Reshaping a nanobody against a 4'-phosphopantetheinyl transferase

Our target was a 4'-phosphopantetheinyl transferase from Bacillales: MCKSGLRLFALKIGQQLSQLEWDAFILNLPDEDCIRLMKYKHWKDRQRHLLGNLVVRWTIRRFTDEQQPVQFARNKAGRPYLIGSDSWNGDFNLSHSGDWLVVAFAEKGCVGIDIEKIGELNEEVMAYIMSQAEIKMIHQRPEIDRKCLFYELWTRKESIYKTGLFPNATPKSLDTVQVTNKFQKIYTHSFYVDPEHPVSISWNEGMPPDELTVLDRCLLV

Our starting binder was this nanobody: EVQLVESGGGVVQPGGSLRLSCAASGFLFKNNHMSWVRQAPGKGPEWVSYITFDGGTTRYADSVKGRFTISRDNSKNTLYLQMNSLRPEDTALYYCAKPLIPTDPDTFDLSSQGTLVTVSS

Folding the sequences together gives this model.
Amino acid sequence: MCKSGLRLFALKIGQQLSQLEWDAFILNLPDEDCIRLMKYKHWKDRQRHLLGNLVVRWTIRRFTDEQQPVQFARNKAGRPYLIGSDSWNGDFNLSHSGDWLVVAFAEKGCVGIDIEKIGELNEEVMAYIMSQAEIKMIHQRPEIDRKCLFYELWTRKESIYKTGLFPNATPKSLDTVQVTNKFQKIYTHSFYVDPEHPVSISWNEGMPPDELTVLDRCLLV
Amino acid sequence: EVQLVESGGGVVQPGGSLRLSCAASGFLFKNNHMSWVRQAPGKGPEWVSYITFDGGTTRYADSVKGRFTISRDNSKNTLYLQMNSLRPEDTALYYCAKPLIPTDPDTFDLSSQGTLVTVSS
Repeated sequence: MCKSGLRLFALKIGQQLSQLEWDAFILNLPDEDCIRLMKYKHWKDRQRHLLGNLVVRWTIRRFTDEQQPVQFARNKAGRPYLIGSDSWNGDFNLSHSGDWLVVAFAEKGCVGIDIEKIGELNEEVMAYIMSQAEIKMIHQRPEIDRKCLFYELWTRKESIYKTGLFPNATPKSLDTVQVTNKFQKIYTHSFYVDPEHPVSISWNEGMPPDELTVLDRCLLV
Repeated sequence: EVQLVESGGGVVQPGGSLRLSCAASGFLFKNNHMSWVRQAPGKGPEWVSYITFDGGTTRYADSVKGRFTISRDNSKNTLYLQMNSLRPEDTALYYCAKPLIPTDPDTFDLSSQGTLVTVSS
């Protein structure tokens, strides 16, 4: 049996690129991608989108038979997907929070990934996002555990939503306490890239991922 | 293939010690919190201990604090539970788990089959 058809990558966004570094990174980007990047006003947003684009391109070149420069389109929700490929019919998804960027790559089927930096617990946000059962569970835990649990559950809901398999779902309707039982065709695993950043990945085909590759952004040139 | 395989159970007298091991494969062990859970005969599952993915934080149920020590070796994908000063009420099936919720004994992404620990006077 083949190993996991899912691949996971993470990298730090890092310090602002110098002009020399920027020029090197964009050298092989299609003009349309460069035009989109220039629409971001703040350097950090621009750099996140550059590095995300490059990681996806790097992944496709490394792990598919695709010979031509890849092209991206976006669905109604703004989620990117590959167009024009003859050799690959899988999926990819990406997310960022804090200084981290994470990318999931599925050889087939659908995948969603979400990363969140653990922050404050806002009761109004929790009431909007969490089901009644989930709110009860969070409140039953010692206070020290509540923030972590909230963000862990939130990344699971987001990763499920980002698969695209539940286009009309609300955050509350993706009840993570019961999701694995209700969604027998979807799997979700959670993990940490560092103590402050839970990550969740959801997918519908293949074995769970067994490796997380942390990339140095310098490899993307 | 995803696996959690435990070992180290057995029969021991009160006051004795045992060390349980749980070998993991097929998932991101070193990036996941892990737990030990036990189930005594005729009772529901009880959370025993957990350890964060990097080993930086450990927690214990009140019933085992000071007697049990959880640890992990991420280079070997192995979780451990050192059990000292064992009591008859520690008699249970012990299993390791990748919990969905860190201290909840009933919600797991993955769990092992378990190893029996019997403490008899």

The site of interest on the target centred on a strand from H189 to D194, including the aromatic F191 and Y192. Around it lay helical residues such as L149, E152 and R156, and a loop from M207 to L212. Numbering is sequential along each chain, not an antibody scheme. Every structure and binding outcome here was computed, not measured.

Each step made one or more swaps in the baseline, the best design so far. At first that was the starting nanobody, which could not be placed on the target with confidence.

Bearing R59Y, just past its second binding loop, CDR2, the binder was predicted to bind less strongly. A flexible, positive side chain became an aromatic one, but neither version had a reliable pose, so no contacts explained the drop.

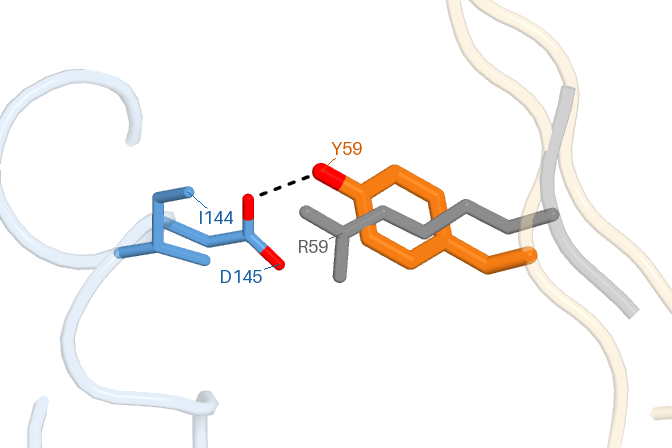
R59Y is shown near target I144 and D145, with the old side chain gray, the new one orange and target residues blue. Dashes in these pictures mark polar contacts in a single prediction; the text counts only contacts that most of the models share.

The thing to know about F53Y+P102V is that it weakened the modelled interaction. It added a hydroxyl in CDR2 and removed a backbone-constraining proline from CDR3. Placement stayed uncertain, and this step could not separate the two effects.

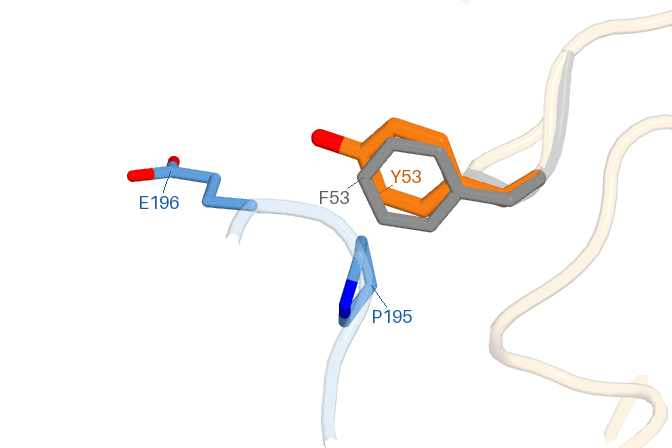
F53Y is shown near target P195 and E196, with the old binder laid onto the new pose.

The computed call for L28N+N32Y, both in CDR1, was a loss. Position 28 went from greasy to polar, while position 32 gained a large ring. There was no dependable interface to tell us which mattered.

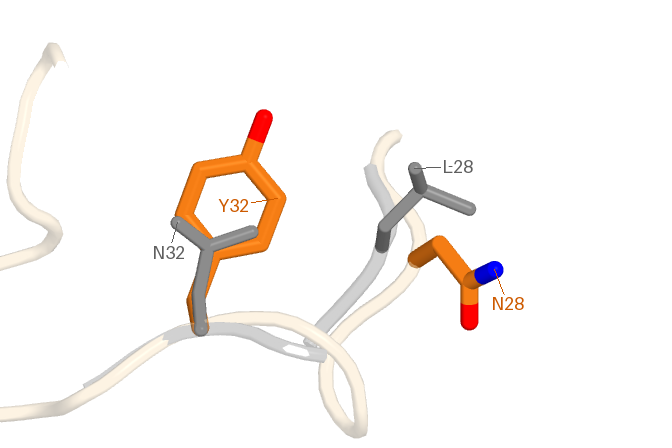
L28N+N32Y is shown with the old binder overlaid on the new pose and no target residue close enough to draw.

With R59N+I101D, the binder was expected to hold the target less tightly. The pair removed a positive charge beside CDR2 and put a negative one in CDR3, and the nanobody still had no clear placement.

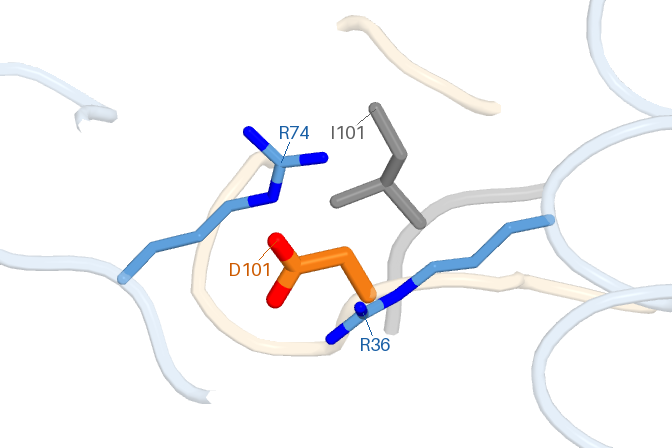
I101D is shown near target R36 and R74, with the old binder superimposed on the new pose.

What F53L+I101D did was weaken the predicted interaction. The same aspartate now came with a smaller, nonaromatic side chain in CDR2. The pose remained unresolved, and since I101D never appeared alone, we cannot pin either loss on it.

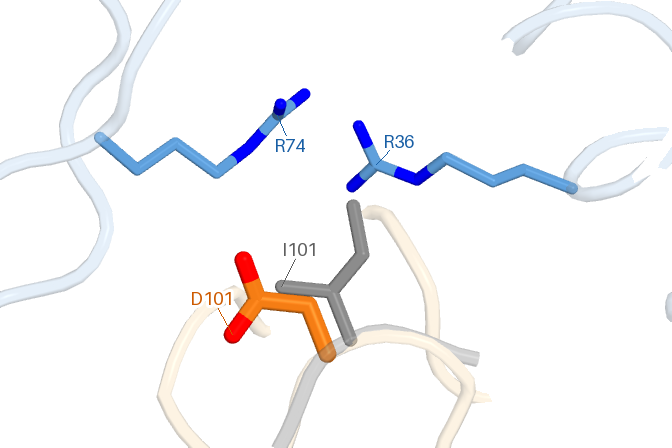
I101D from this pair appears beside target R36 and R74, with the old binder laid onto the new pose.

For N31V, the modelled verdict was a loss. Valine took away a CDR1 amide able to donate and accept hydrogen bonds, though no partner for it could be identified at this stage.

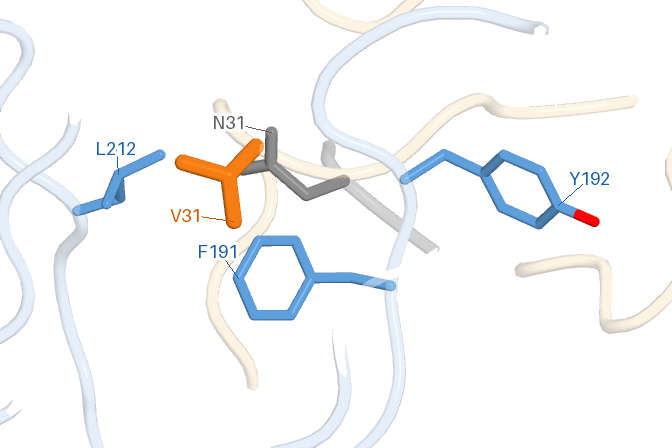
N31V is shown with target F191, Y192 and L212.

Carrying R59H, the binder was predicted to bind more weakly, again without a trustworthy pose. Histidine is shorter than arginine and mostly neutral. Every replacement here had given up reach and charge, so one of those may have been useful.

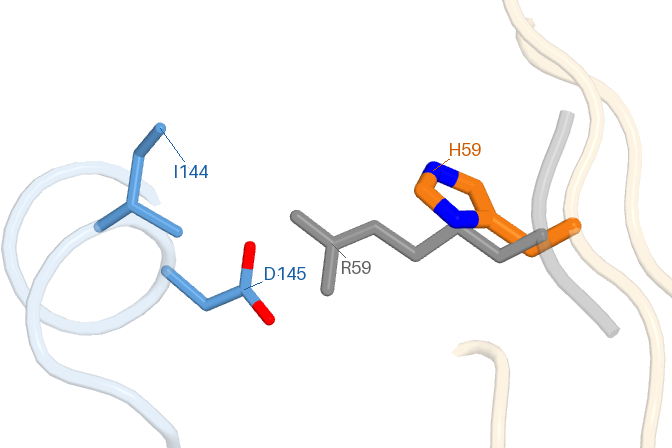
R59H is shown with target I144 and D145.

The point about F53Y alone is that it weakened the computed interaction. The extra hydroxyl was therefore unfavorable even without P102V, although the uncertain placement left the reason open.

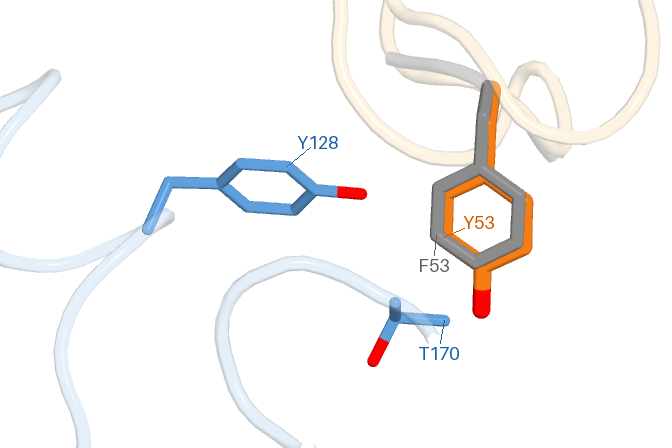
F53Y is shown near target Y128 and T170, with the old binder overlaid on the new pose.

The predicted call for N31D was a loss. Aspartate kept asparagine's shape but, like valine, lacked its side-chain hydrogen-bond donor. That suggested a role for the amide, with no firm contacts to confirm it.

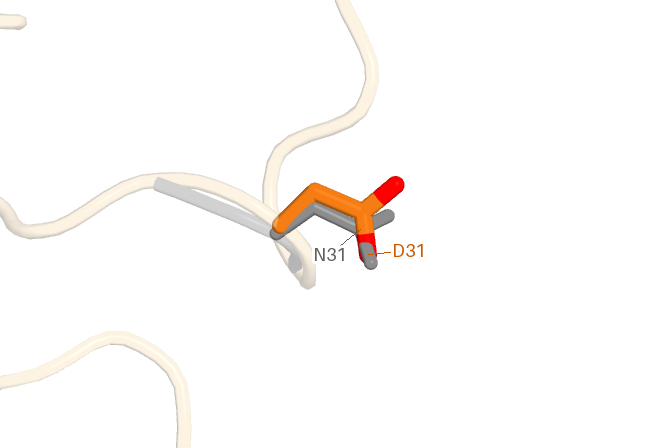
N31D is shown with the old binder laid onto the new pose and no target residue near enough to draw.

Bearing I101W, the binder was modelled as binding less strongly. A much larger hydrophobic side chain in CDR3 did not settle the pose, and the starting sequence remained our baseline.

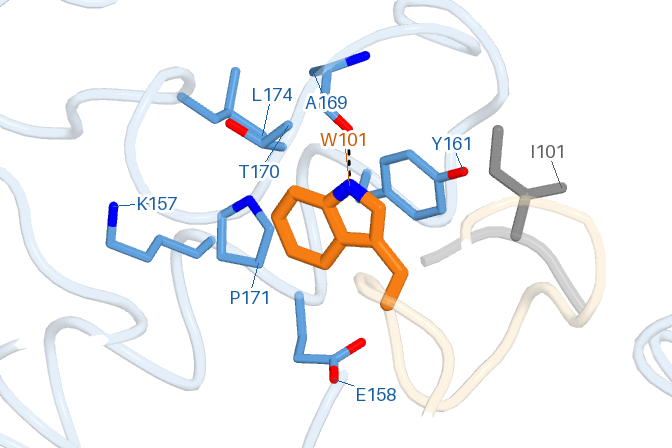
I101W is shown among target residues including K157, Y161 and P171, with the old binder superimposed on the new pose.

The thing to know about N32S+D54S is that it greatly strengthened the predicted interaction. For the first time, the nanobody had a well-defined place on the target. Yet its S32, in CDR1, only grazed target S190 and F191, and its S54, in CDR2, made no consistent contact.

So the serines' own contacts did not explain the gain. Perhaps a smaller residue at 32 let the loops settle against the strand, or losing the charge at 54 eased repulsion from acidic target residues such as D194. Neither swap was tested alone, and both went forward as the new baseline.

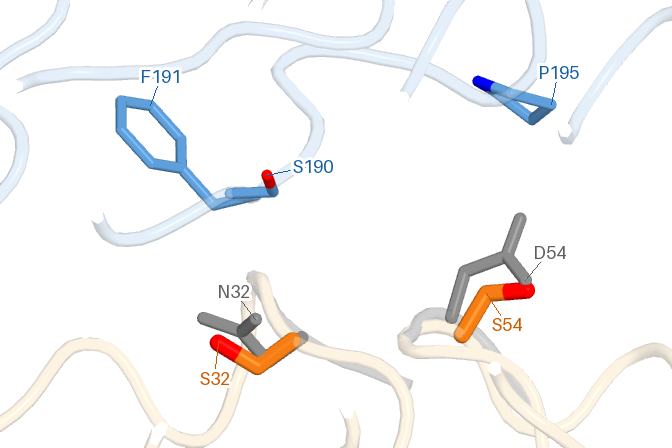
N32S+D54S is shown with target S190, F191 and P195.

The computed call for F27Y, in CDR1, was essentially no change. Phenylalanine had brushed target H189, P209 and D210, and tyrosine did the same while also skimming P208. Such light contact plausibly left room for a hydroxyl without rewarding it. Elsewhere, binder D109 lost its hydrogen bond to the backbone of target S190. The baseline kept F27.

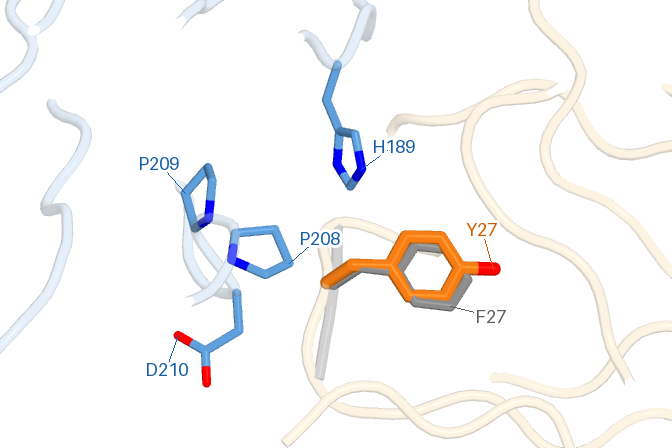
F27Y is shown with target H189, P208, P209 and D210.

With D109H, near the end of CDR3, the binder was predicted to bind far less strongly. The aspartate had formed a salt bridge with target R156, rested against H189 and hydrogen-bonded to the S190 backbone. With histidine, the nanobody could no longer be placed reliably. The negative charge probably helped anchor this baseline, and D109 stayed.

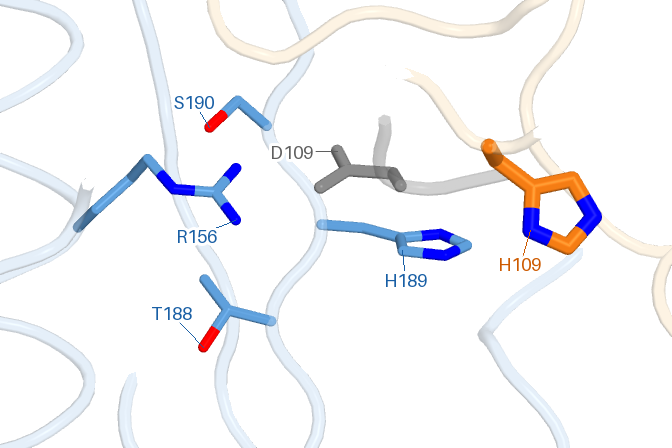
D109H is shown near target R156, T188, H189 and S190, with the variant laid onto the earlier design's pose.

What T103S did, in the middle of CDR3, was strengthen the modelled interaction. Threonine had made only glancing contact with target R141. Serine lay against target L149 and hydrogen-bonded to E152 through both its backbone and its side chain.

Its neighbors joined in. The backbone of binder L100 gained a hydrogen bond to target R156, binder I101 pressed against that arginine, and binder P102 met target E152. In exchange, binder K98 and D109 lost their packing against target H189, and D109 lost its salt bridge. Removing one methyl group seemingly let the loop reseat along the helix, a trade that came out ahead. S103 joined the baseline.

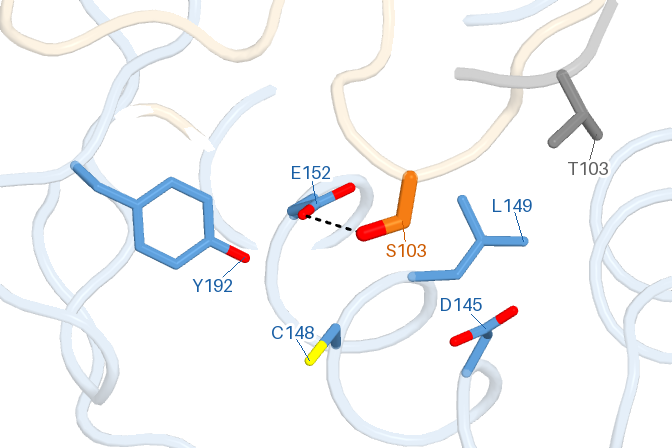
T103S is shown near target D145, C148, L149, E152 and Y192, with the old binder overlaid on the new pose.

The predicted call for L28W, in CDR1, was a large loss. Leucine had nestled against target F191 and P209 through L212. Tryptophan kept those partners, reached target L8, H189 and I201, and hydrogen-bonded to the backbones of P209 and E211. Binder K30 even gained a salt bridge with target E211, and binder K98 returned to target H189.

Notice that these added contacts did not account for the outcome. The bulky ring may have strained the fit of the surrounding loops, but that is an inference. The baseline kept leucine.

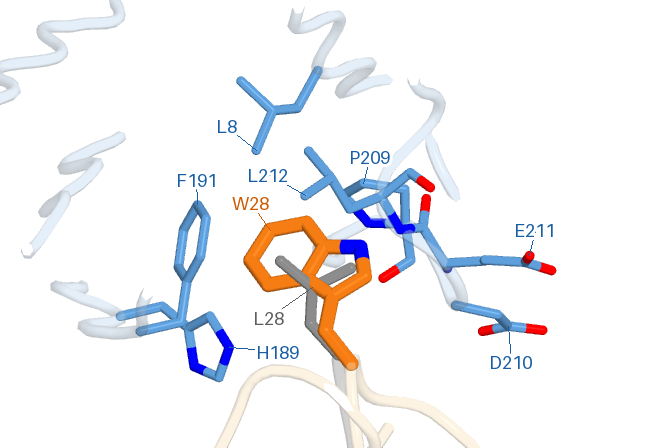
L28W is shown with target L8, H189, F191 and P209 through L212.

The best design overall thus carried N32S+D54S+T103S, with a confidently modelled interface and far better predicted binding than the start.

Here is its sequence: EVQLVESGGGVVQPGGSLRLSCAASGFLFKNSHMSWVRQAPGKGPEWVSYITFSGGTTRYADSVKGRFTISRDNSKNTLYLQMNSLRPEDTALYYCAKPLIPSDPDTFDLSSQGTLVTVSS

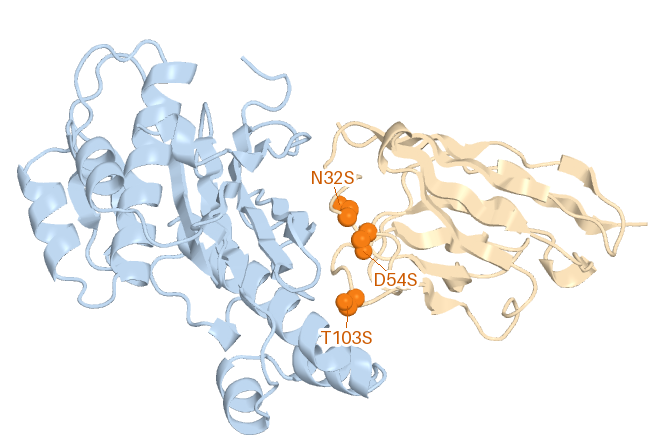
The whole final complex is shown with the target pale blue, the binder pale orange and the side chains that differ from the start as orange spheres.

So what did this target want from a binder? Along its strand and the adjoining loop, the predictions favored moderate hydrophobic packing and backbone hydrogen bonds. Binder L28 fitted against target F191 and P209 through L212, while binder E1 and V2 met target M207 and P208. Binder N31 bonded to the backbone of target Y192 through both its amide and its own backbone. The rings of binder H33 and F53 lay against that same tyrosine.

On the helical side, the predictions favored a positive residue at binder position 59, where arginine paired with target D145. In CDR3 they favored aliphatic I101 against target M137, L153 and R156, proline at 102 against E152, S190 and Y192, and a small hydroxyl at 103 for E152. They also favored serines at binder positions 32 and 54, taken together, despite their scant contact.

The predictions argued against tryptophan at 28, and against histidine at 109, at least before CDR3 shifted. More tentatively, because those steps lacked reliable poses, they argued against losing the amide at 31 or the arginine at 59, adding a hydroxyl at 53, or putting tryptophan at 101. At this site, the modelled gains came with smaller, polar side chains, and added bulk never paid.